# Reading an antibody interface on a bacterial transcriptional regulator

This site on a bacterial transcriptional regulator poses a problem of mixed chemistry: oily helical side chains lie beside strands and loops rich in charges and hydrogen-bonding groups. A binder, here an antibody Fv, has to accommodate both. All structures and binding effects below come from computer prediction, not from experiment.

Target: MGFFSKLFGSKKSESKNEQVEPTHYNDYLIYPEAKQEGGQFRIAGRICKEINGELKTHHFIRSDLLSSRHDAETFMIKKSEMFIDQMGEKMFD

Starting design: VH: QVQLVQSGAEVKKPGSSVKVSCKASGGSFNADNIGWVRQAPGQGLEWMGVIDPLLRTADYPQRFQGRVTITADESTATAYMELRSLRSDDTAVYYCARTYIDPESGQLKEYWGQGTLVTVSS VL: DIQMTQSPSSLSASVGDRVTITCRASDMVNPYINWYQHKPGEAPKLLIYSTSNLQTGVPSRFSGSGSGTDFTLTINNLQPEDFATYYCQQEYGGLISFGGGTKVEIK

Co-folded model of the target and the binder:
């Protein structure tokens, strides 16, 4: 939201420009980025690791739909940690 | 290609149990949930539960709590559904199913096993 | 558990007809209604997901609509291959239940 400000300013407060903050796990970065689908949220996000100077990204998307963004992102992190434990760097192959 | 292949038909006596297998291939076994659905003759589809092979956690509808156990064996890429205390009205075709979501396109695809007929003779 | 009440339980129709099948949920489930087609000897086939989204490869004569607790599957210009049993299905909160089914038979 937000409409004009006269010159520089004056209207604030509304939606924040929050970026998803990553969770650090075993040299990986986990970005929970749940996808809203109607009134539910799909478990989704990215698992990243720097390997040989390059940032590798695994796109982690599940069929799971949950009723809140918070729950979907909490489960994304939990499932990503388990996935990292089981797959390691093979997830980038 | 994602594929689900189920164990063969079974004939069981009342009071016994059955364990139907569902072998997954063509993708990562831990990538997503595996669900189980049955259909008795002349009846509708009935959800029996789901497992997340990654977390090894299963969920069941209340009517099957205590009678159904769904498990997964990552080493063989196989999910199992065990139904205990069989009755004649458990005669049905049992299906496993999995949803796959393409991370780039977002397209949803759903894969079903071929079905397993379980006959419970009274 | 959310209960799905599907109606009618059966109907007779001719090729070319427009067919309407309804589901009512015991609680709010929109947009979480899926629709399946099931023929004897085959696995169920997903037609519509999230109330109104047509699954890839499904003919456009199928459509879904609804909101709140009331949902509809419509088949326009019924074809011979459409004689089957149709199920609505909800998956709200990670739990799944099916409607009782609607058998569409040739008149």
């Amino acid at each position: 939201m937000g409409f004009f400000s006269k010159l520089f300013g004056s209207k604030k407060s509304e939606s924040k420009n929050e970026q998803v903050e990553p969770t650090h796990y075993n040299d990986y970065l986990i970005y929970p980025e749940a996808k809203q689908e109607g009134g539910q949220f799909r478990i989704a996000g990215r698992i990243c690791k720097e390997i040989n100077g390059e940032l590798k990204t695994h796109h982690f998307i599940r069929s799971d739909l949950l009723s809140s963004r918070h729950d979907a992102e909490t489960f994304m992190i939990k499932k990503s940690e388990m996935f990292i434990d089981q797959m390691g760097e093979k997830m980038f192959d | 290609q994602v594929q689900l292949v189920q164990s063969g038909a079974e004939v069981k006596k009342p009071g016994s149990s059955v364990k139907v297998s569902c072998k997954a291939s063509g993708g990562s076994f831990n990538a997503d949930n595996i669900g189980w659905v049955r259909q008795a003759p002349g009846q509708g589809l009935e959800w029996m539960g789901v497992i997340d092979p990654l977390l090894r956690t299963a969920d069941y509808p209340q009517r099957f709590q205590g009678r159904v156990t769904i498990t997964a064996d990552e080493s063989t890429a196989t999910a199992y559904m065990e139904l205990r205390s069989l009755r004649s009205d458990d005669t049905a075709v049992y299906y496993c199913a999995r949803t796959y979501i393409d991370p780039e396109s977002g397209q949803l695809k759903e894969y079903w096993g071929q079905g397993t007929l379980v006959t419970v003779s009274s | 558990d959310i209960q799905m009440t599907q109606s009618p339980s059966s109907l007779s129709a001719s090729v070319g007809d427009r067919v309407t099948i309804t589901c009512r949920a015991s609680d709010m489930v929109n947009p979480y209604i899926n629709w399946y087609q099931h023929k004897p000897g085959e696995a169920p086939k997903l037609l519509i997901y999230s109330t109104s989204n047509l699954q890839t490869g499904v003919p456009s004569r199928f459509s879904g609509s609804g909101s709140g607790t009331d949902f509809t599957l419509t088949i326009n210009n019924l074809q011979p291959e459409d004689f089957a049993t149709y199920y609505c299905q909800q998956e709200y909160g990670g739990l799944i239940s099916f409607g009782g089914g609607t058998k569409v038979e040739i008149k």

H: and L: mark the binder's heavy and light chains, each numbered sequentially; unprefixed residues belong to the target. Each round is compared with the baseline, the best design so far, which changes only where stated.

## CDR-L3 and the heavy-chain loops

Round 1. H-bonding through its backbone, L:Gly93 holds Gln40 in a target loop. What is your call on L:G93K: keep, cut, or indifferent?

Prediction: Indifferent; binding is about flat. Lysine finds no steady partner, and losing the bond seems to cost little.

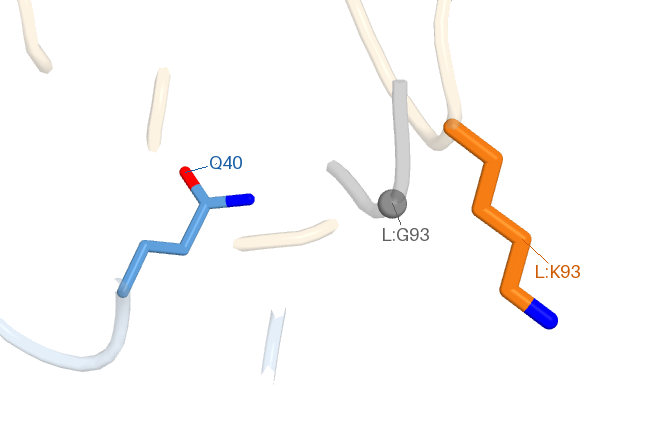
L:G93K beside Gln40, with the old side chain gray, the new one orange and target residues blue, as in all close-ups. In every panel, a dashed line is a polar contact in that particular model; the discussion ignores those that don't recur across predictions.

Round 2. H:Leu54 rests on helical Lys79, Met82 and Phe83, its backbone bonded to Gln86, while L:Gly94 grazes Leu65. Would H:L54W + L:G94Y be worth keeping?

Prediction: No, binding declines sharply. No reliable pose emerges. The added bulk may not fit, though either substitution could be responsible.

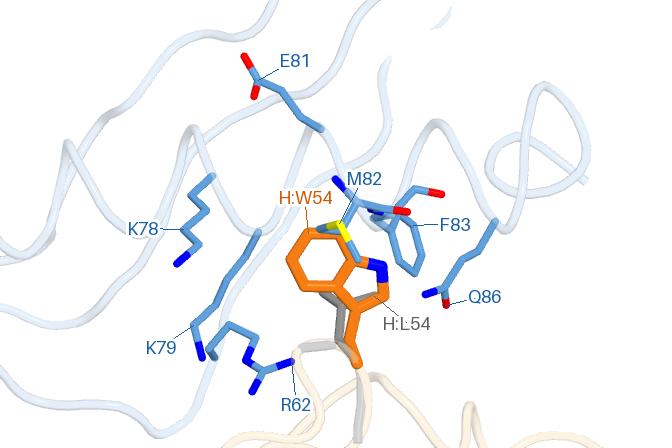
H:L54W overlaid on the earlier pose, near Lys79, Met82 and Phe83.

Round 3. H:Asn33 hydrogen-bonds to Arg62 and Asp64 in the target's central loop, and H:Leu54 meets the helix. Should H:N33V + H:L54Y keep, gain or lose binding?

Prediction: Likely to lose a great deal. The placement is again uncertain. Valine lacks asparagine's amide and tyrosine may crowd the helix, but the effects cannot be separated.

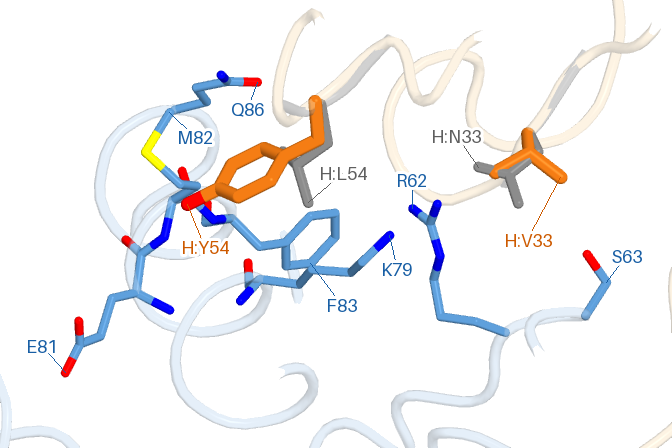
H:N33V + H:L54Y overlaid on the earlier pose, near Arg62, Met82 and Phe83.

Round 4. With H:Leu54 on the helix and L:Gly94 at the edge of Leu65, how does H:L54V + L:G94I affect binding strength?

Prediction: It falls steeply, with no dependable pose. Valine is smaller than leucine, so bulk at H:54 cannot explain all these losses. Leucine's shape may matter, though the partner substitutions cloud that inference.

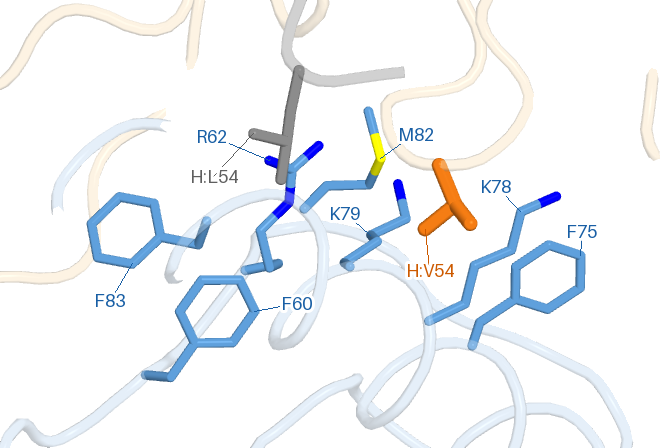
H:L54V overlaid on the earlier pose, near Lys79, Met82 and Phe83.

## The first loop of each chain

Round 5. H:Asn30 hydrogen-bonds to Gln86 and, through its backbone, to Arg62. How would you characterise H:N30K?

Prediction: Unfavourable; binding suffers. Lysine keeps both bonds and adds packing on Gln86, so the contacts do not explain the loss. A positive charge may be unwelcome here.

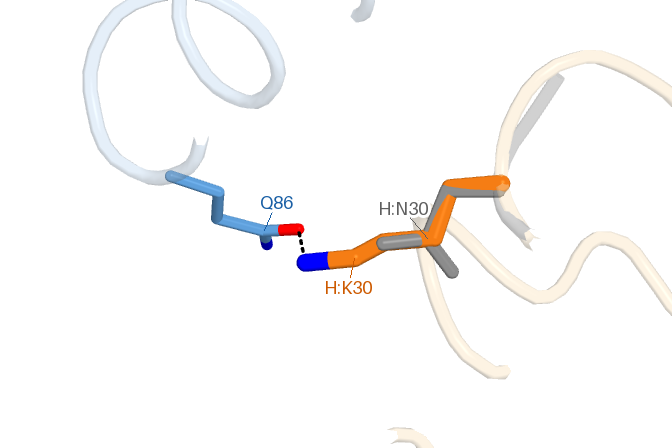
H:N30K beside Gln86.

Round 6. The backbone of H:Ala31 bonds to Arg62, and L:Tyr32 lies against Gln40. Keep, cut, or indifferent on H:A31M + L:Y32V?

Prediction: Keep; binding improves, and the pair enters the baseline. Methionine preserves the backbone bond, and valine settles on Leu65. H:Asn30 gains packing on Phe83, while the backbones of L:Glu91 and L:Gly94 bond to Gln40 and Leu65. Arg62 loses its salt bridges to H:Asp32 and H:Asp52 and its bond to H:Asn33. A closer fit elsewhere may outweigh those losses, but neither substitution can claim sole credit.

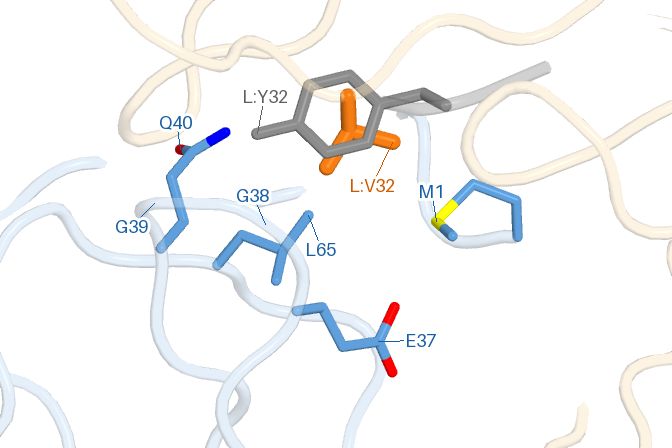
L:Y32V near Gln40 and Leu65.

## The target's strands and loops

Round 7. H:Ile101 covers Arg42, Ile61 and Ser63; L:Glu91 touches Leu65 and bonds to Gln40 by its backbone. Is H:I101V + L:E91K worth adopting?

Prediction: Not especially; binding barely changes. The pose shifts, and the Arg42 and Leu65 contacts go, as does H:Pro103 packing on His59. New contacts from L:Asn30 to Gln40 and L:Tyr92 to Ser67 may compensate.

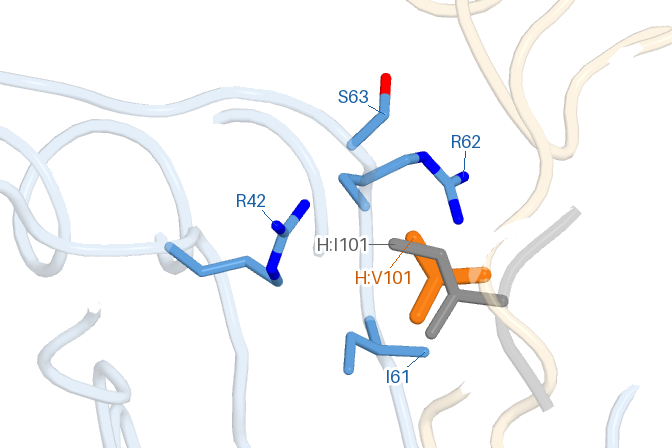
H:I101V near Arg42, Ile61 and Ser63.

Round 8. L:Asn30 only brushes Gly38, Gly39 and Gln40. Is L:N30F expected to keep, gain or lose binding?

Prediction: Likely to keep it. The ring leans on Gly39 in a shifted pose, but a glycine probably offers little surface to bury.

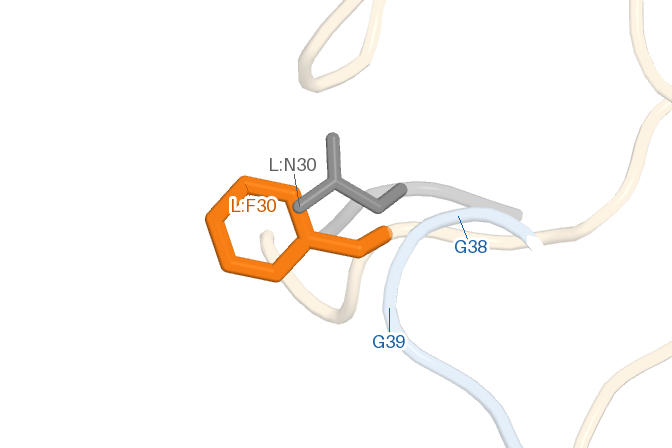
L:N30F beside Gly38 and Gly39.

Round 9. H:Asn33 now bonds to Asp64, and L:Tyr92 rests on Gln40. What impact does H:N33I + L:Y92L have?

Prediction: Binding strength decreases. Both new side chains make only glancing contact. The pose moves, H:Asn30 leaves Phe83, and H:Asp52 approaches the like-charged Asp64. Together with round 3, this suggests that H:33 prefers a polar group, though neither round isolates it.

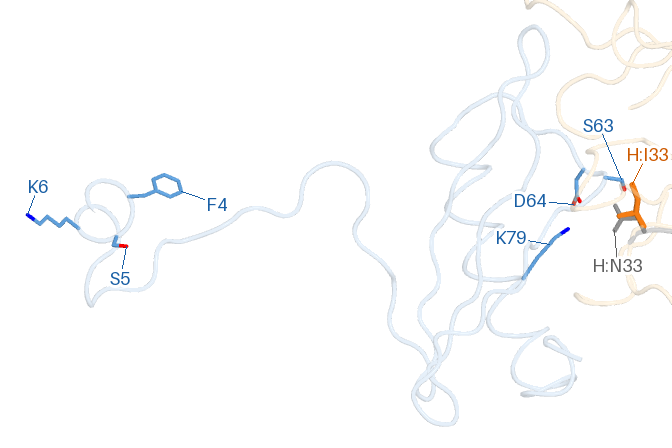
H:N33I near Ser63, Asp64 and Lys79.

Round 10. H:Leu54 sits against Lys79, Met82 and Phe83, and H:Thr99 against Ser63. Is H:L54W + H:T99N favourable, unfavourable or neutral?

Prediction: Strongly unfavourable. Tryptophan retains only Phe83, and asparagine scarcely reaches Ser63. As the pose shifts, H:Asn30 loses Arg62, Phe83 and Gln86. A poor fit at H:54 may dislodge the neighbouring loop, although H:T99N could contribute.

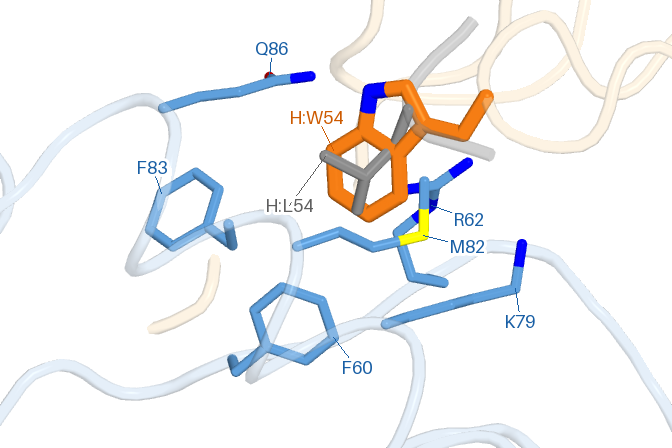
H:L54W near Lys79, Met82 and Phe83.

Round 11. L:Gly93 still offers a backbone bond to Gln40. What is your call on L:G93N?

Prediction: Keep; binding improves, and this becomes the baseline. In a shifted pose, asparagine retains that bond, packs on Ser67 and hydrogen-bonds to its side chain and backbone. L:Tyr92 also reaches Ser67. The short amide seems to suit this polar loop, where the long lysine found no partner in the starting design.

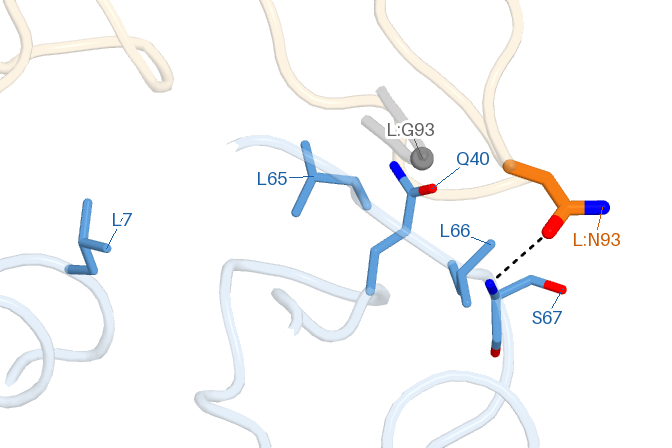
L:G93N near Gln40, Leu65 and Ser67.

Round 12. Neither H:Glu104 nor H:Gly106 in CDR-H3 touches the target steadily. Would H:E104Y + H:G106L be worth keeping?

Prediction: Not especially; binding stays about level. Tyrosine meets His59 and leucine skims Lys35 and Ile61, but H:Pro103 slips off Ile61. One strand contact may simply replace another.

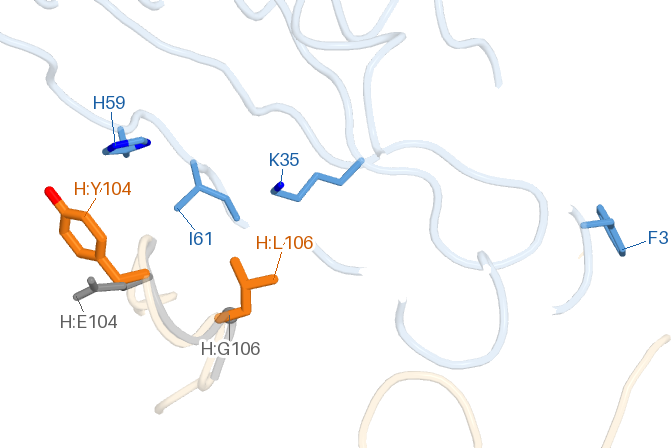
H:E104Y + H:G106L near Lys35, His59 and Ile61.

## The helical face and the light-chain rim

Round 13. H:Asn30 contacts Arg62, Phe83 and Gln86, and L:Gly94 pairs backbone to backbone with Leu65. Should H:N30Q + L:G94W keep, gain or lose binding?

Prediction: Likely to keep it. Glutamine holds the hydrogen bonds but leaves Phe83. Tryptophan trades the Leu65 bond for one to Asp64 and packs on Asp64, Leu66 and Phe75. The Arg62 salt bridges return, while light-chain contacts with Gln40 and Leu65 fade, so gains and losses appear to cancel. Bulk at L:94 can therefore be tolerated, at least in this setting.

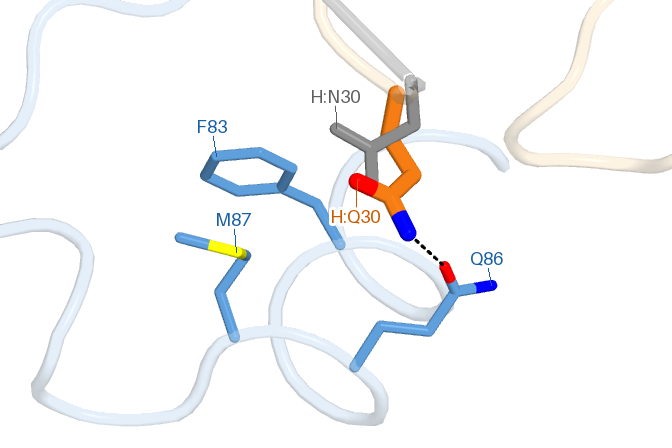
H:N30Q near Phe83, Gln86 and Met87.

Round 14. H:Ser28 has no steady contact, while H:Asn30 touches Phe83 and bonds to Arg62 and Gln86. How does H:S28I + H:N30I affect binding strength?

Prediction: It increases, and the pair joins the baseline. Both isoleucines pack on Phe83 and Met87. H:Ile30 keeps the Arg62 backbone bond and now packs on Gln86 instead of bonding to it. H:Met31 gains Phe60 and Phe83, and H:Asn33 regains Arg62, although contacts with Lys78, Gln40 and Ser67 thin out. Burying this oily patch is the likely benefit, and the credit belongs to the pair.

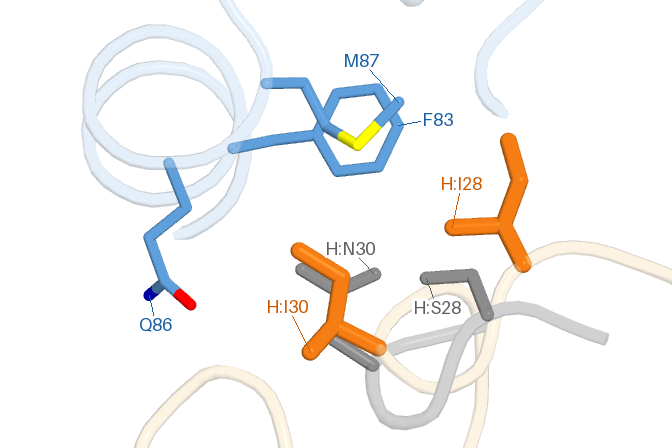
H:S28I + H:N30I near Phe83, Gln86 and Met87.

Round 15. L:Asn30 now rests on Gly39 with a backbone bond to Gln40, and L:Ser50 touches Glu37. How would you characterise L:N30I + L:S50T?

Prediction: Neutral; binding is essentially unaltered. Isoleucine reproduces asparagine's contacts, threonine adds a hydrogen bond to Glu37, and L:Tyr92 returns to Gln40. Such rim contacts may gain little over contact with water.

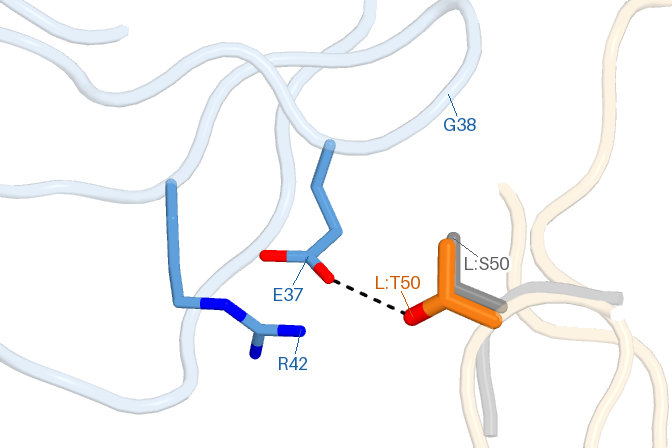
L:S50T near Glu37, Gly38 and Arg42.

Round 16. Framework residue L:Tyr49 grazes Glu37, and L:Glu91 contacts Gln40 and Leu65. Keep, cut, or indifferent on L:Y49S + L:E91R?

Prediction: Indifferent; binding is about flat. Serine loses touch with the target, and arginine keeps Leu65 but drops the Gln40 bond. As in round 7, the charge at L:91 seems to matter little.

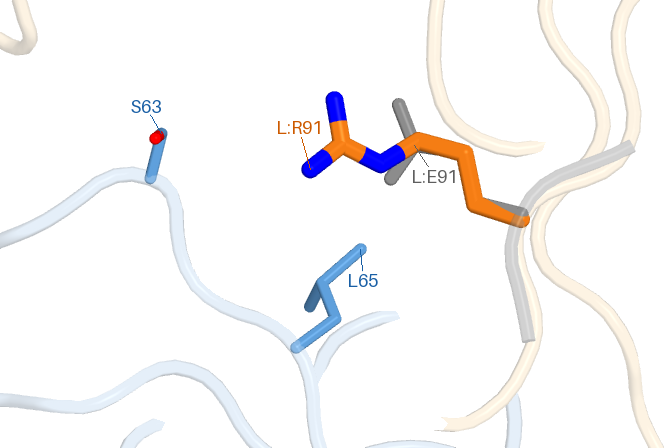
L:E91R near Ser63 and Leu65.

Round 17. H:Leu55 lies on Lys79 and Met82, and L:Asn30 on Gly39 and Gln40. Is H:L55S + L:N30D worth adopting?

Prediction: Not especially; binding barely changes. Serine keeps only Met82 and aspartate only Gly39. L:Val32 moves from Gln40 to Glu37 as L:Tyr92 picks up Gln40. Both substituted positions appear forgiving.

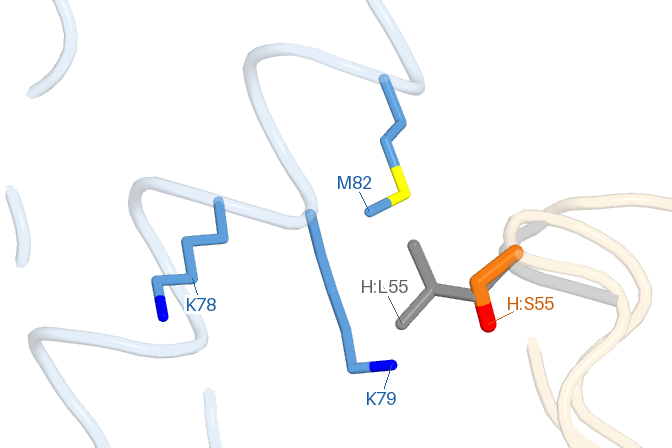
H:L55S near Lys78, Lys79 and Met82.

## What this target wants

The best design is the round 14 baseline, carrying H:S28I + H:N30I + H:A31M + L:Y32V + L:G93N. It is predicted to bind far better than the start, with a confidently modelled interface.

Final design: VH: QVQLVQSGAEVKKPGSSVKVSCKASGGIFIMDNIGWVRQAPGQGLEWMGVIDPLLRTADYPQRFQGRVTITADESTATAYMELRSLRSDDTAVYYCARTYIDPESGQLKEYWGQGTLVTVSS VL: DIQMTQSPSSLSASVGDRVTITCRASDMVNPVINWYQHKPGEAPKLLIYSTSNLQTGVPSRFSGSGSGTDFTLTINNLQPEDFATYYCQQEYNGLISFGGGTKVEIK

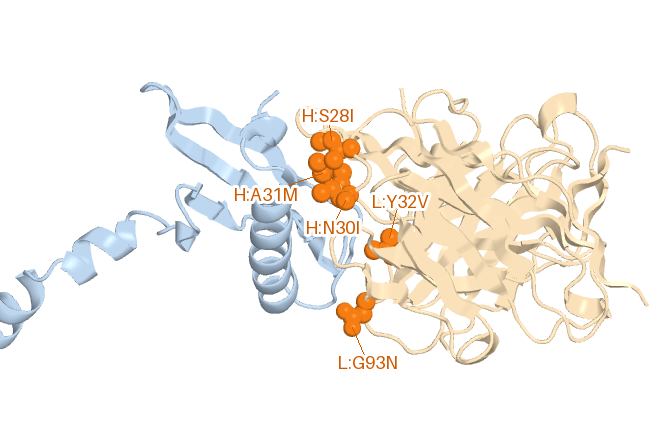
The final complex, with the target pale blue, the binder pale orange and side chains that differ from the start as orange spheres.

The predictions favour aliphatic side chains on the helical face: isoleucines at H:28 and H:30 over Phe83 and Met87, methionine at H:31 against Phe60 and Phe83, and leucine at H:54 on Lys79, Met82 and Phe83.

Along the loop from Arg62 to Ser67, they favour short polar groups. H:Asp32 bonds to Ser63, H:Asn33 to Arg62 and Asp64, and L:Asn93 to Ser67, while H:Asp52 forms salt bridges with Arg62 and Lys79. The compact L:Val32 and the CDR-L3 backbone hold Gln40 and Leu65.

They disfavour lysine at H:30 and, on the evidence of paired substitutions only, replacing H:Leu54 or making H:33 hydrophobic. Extra contacts at L:30, L:50, H:104 and H:106 bring no clear predicted gain.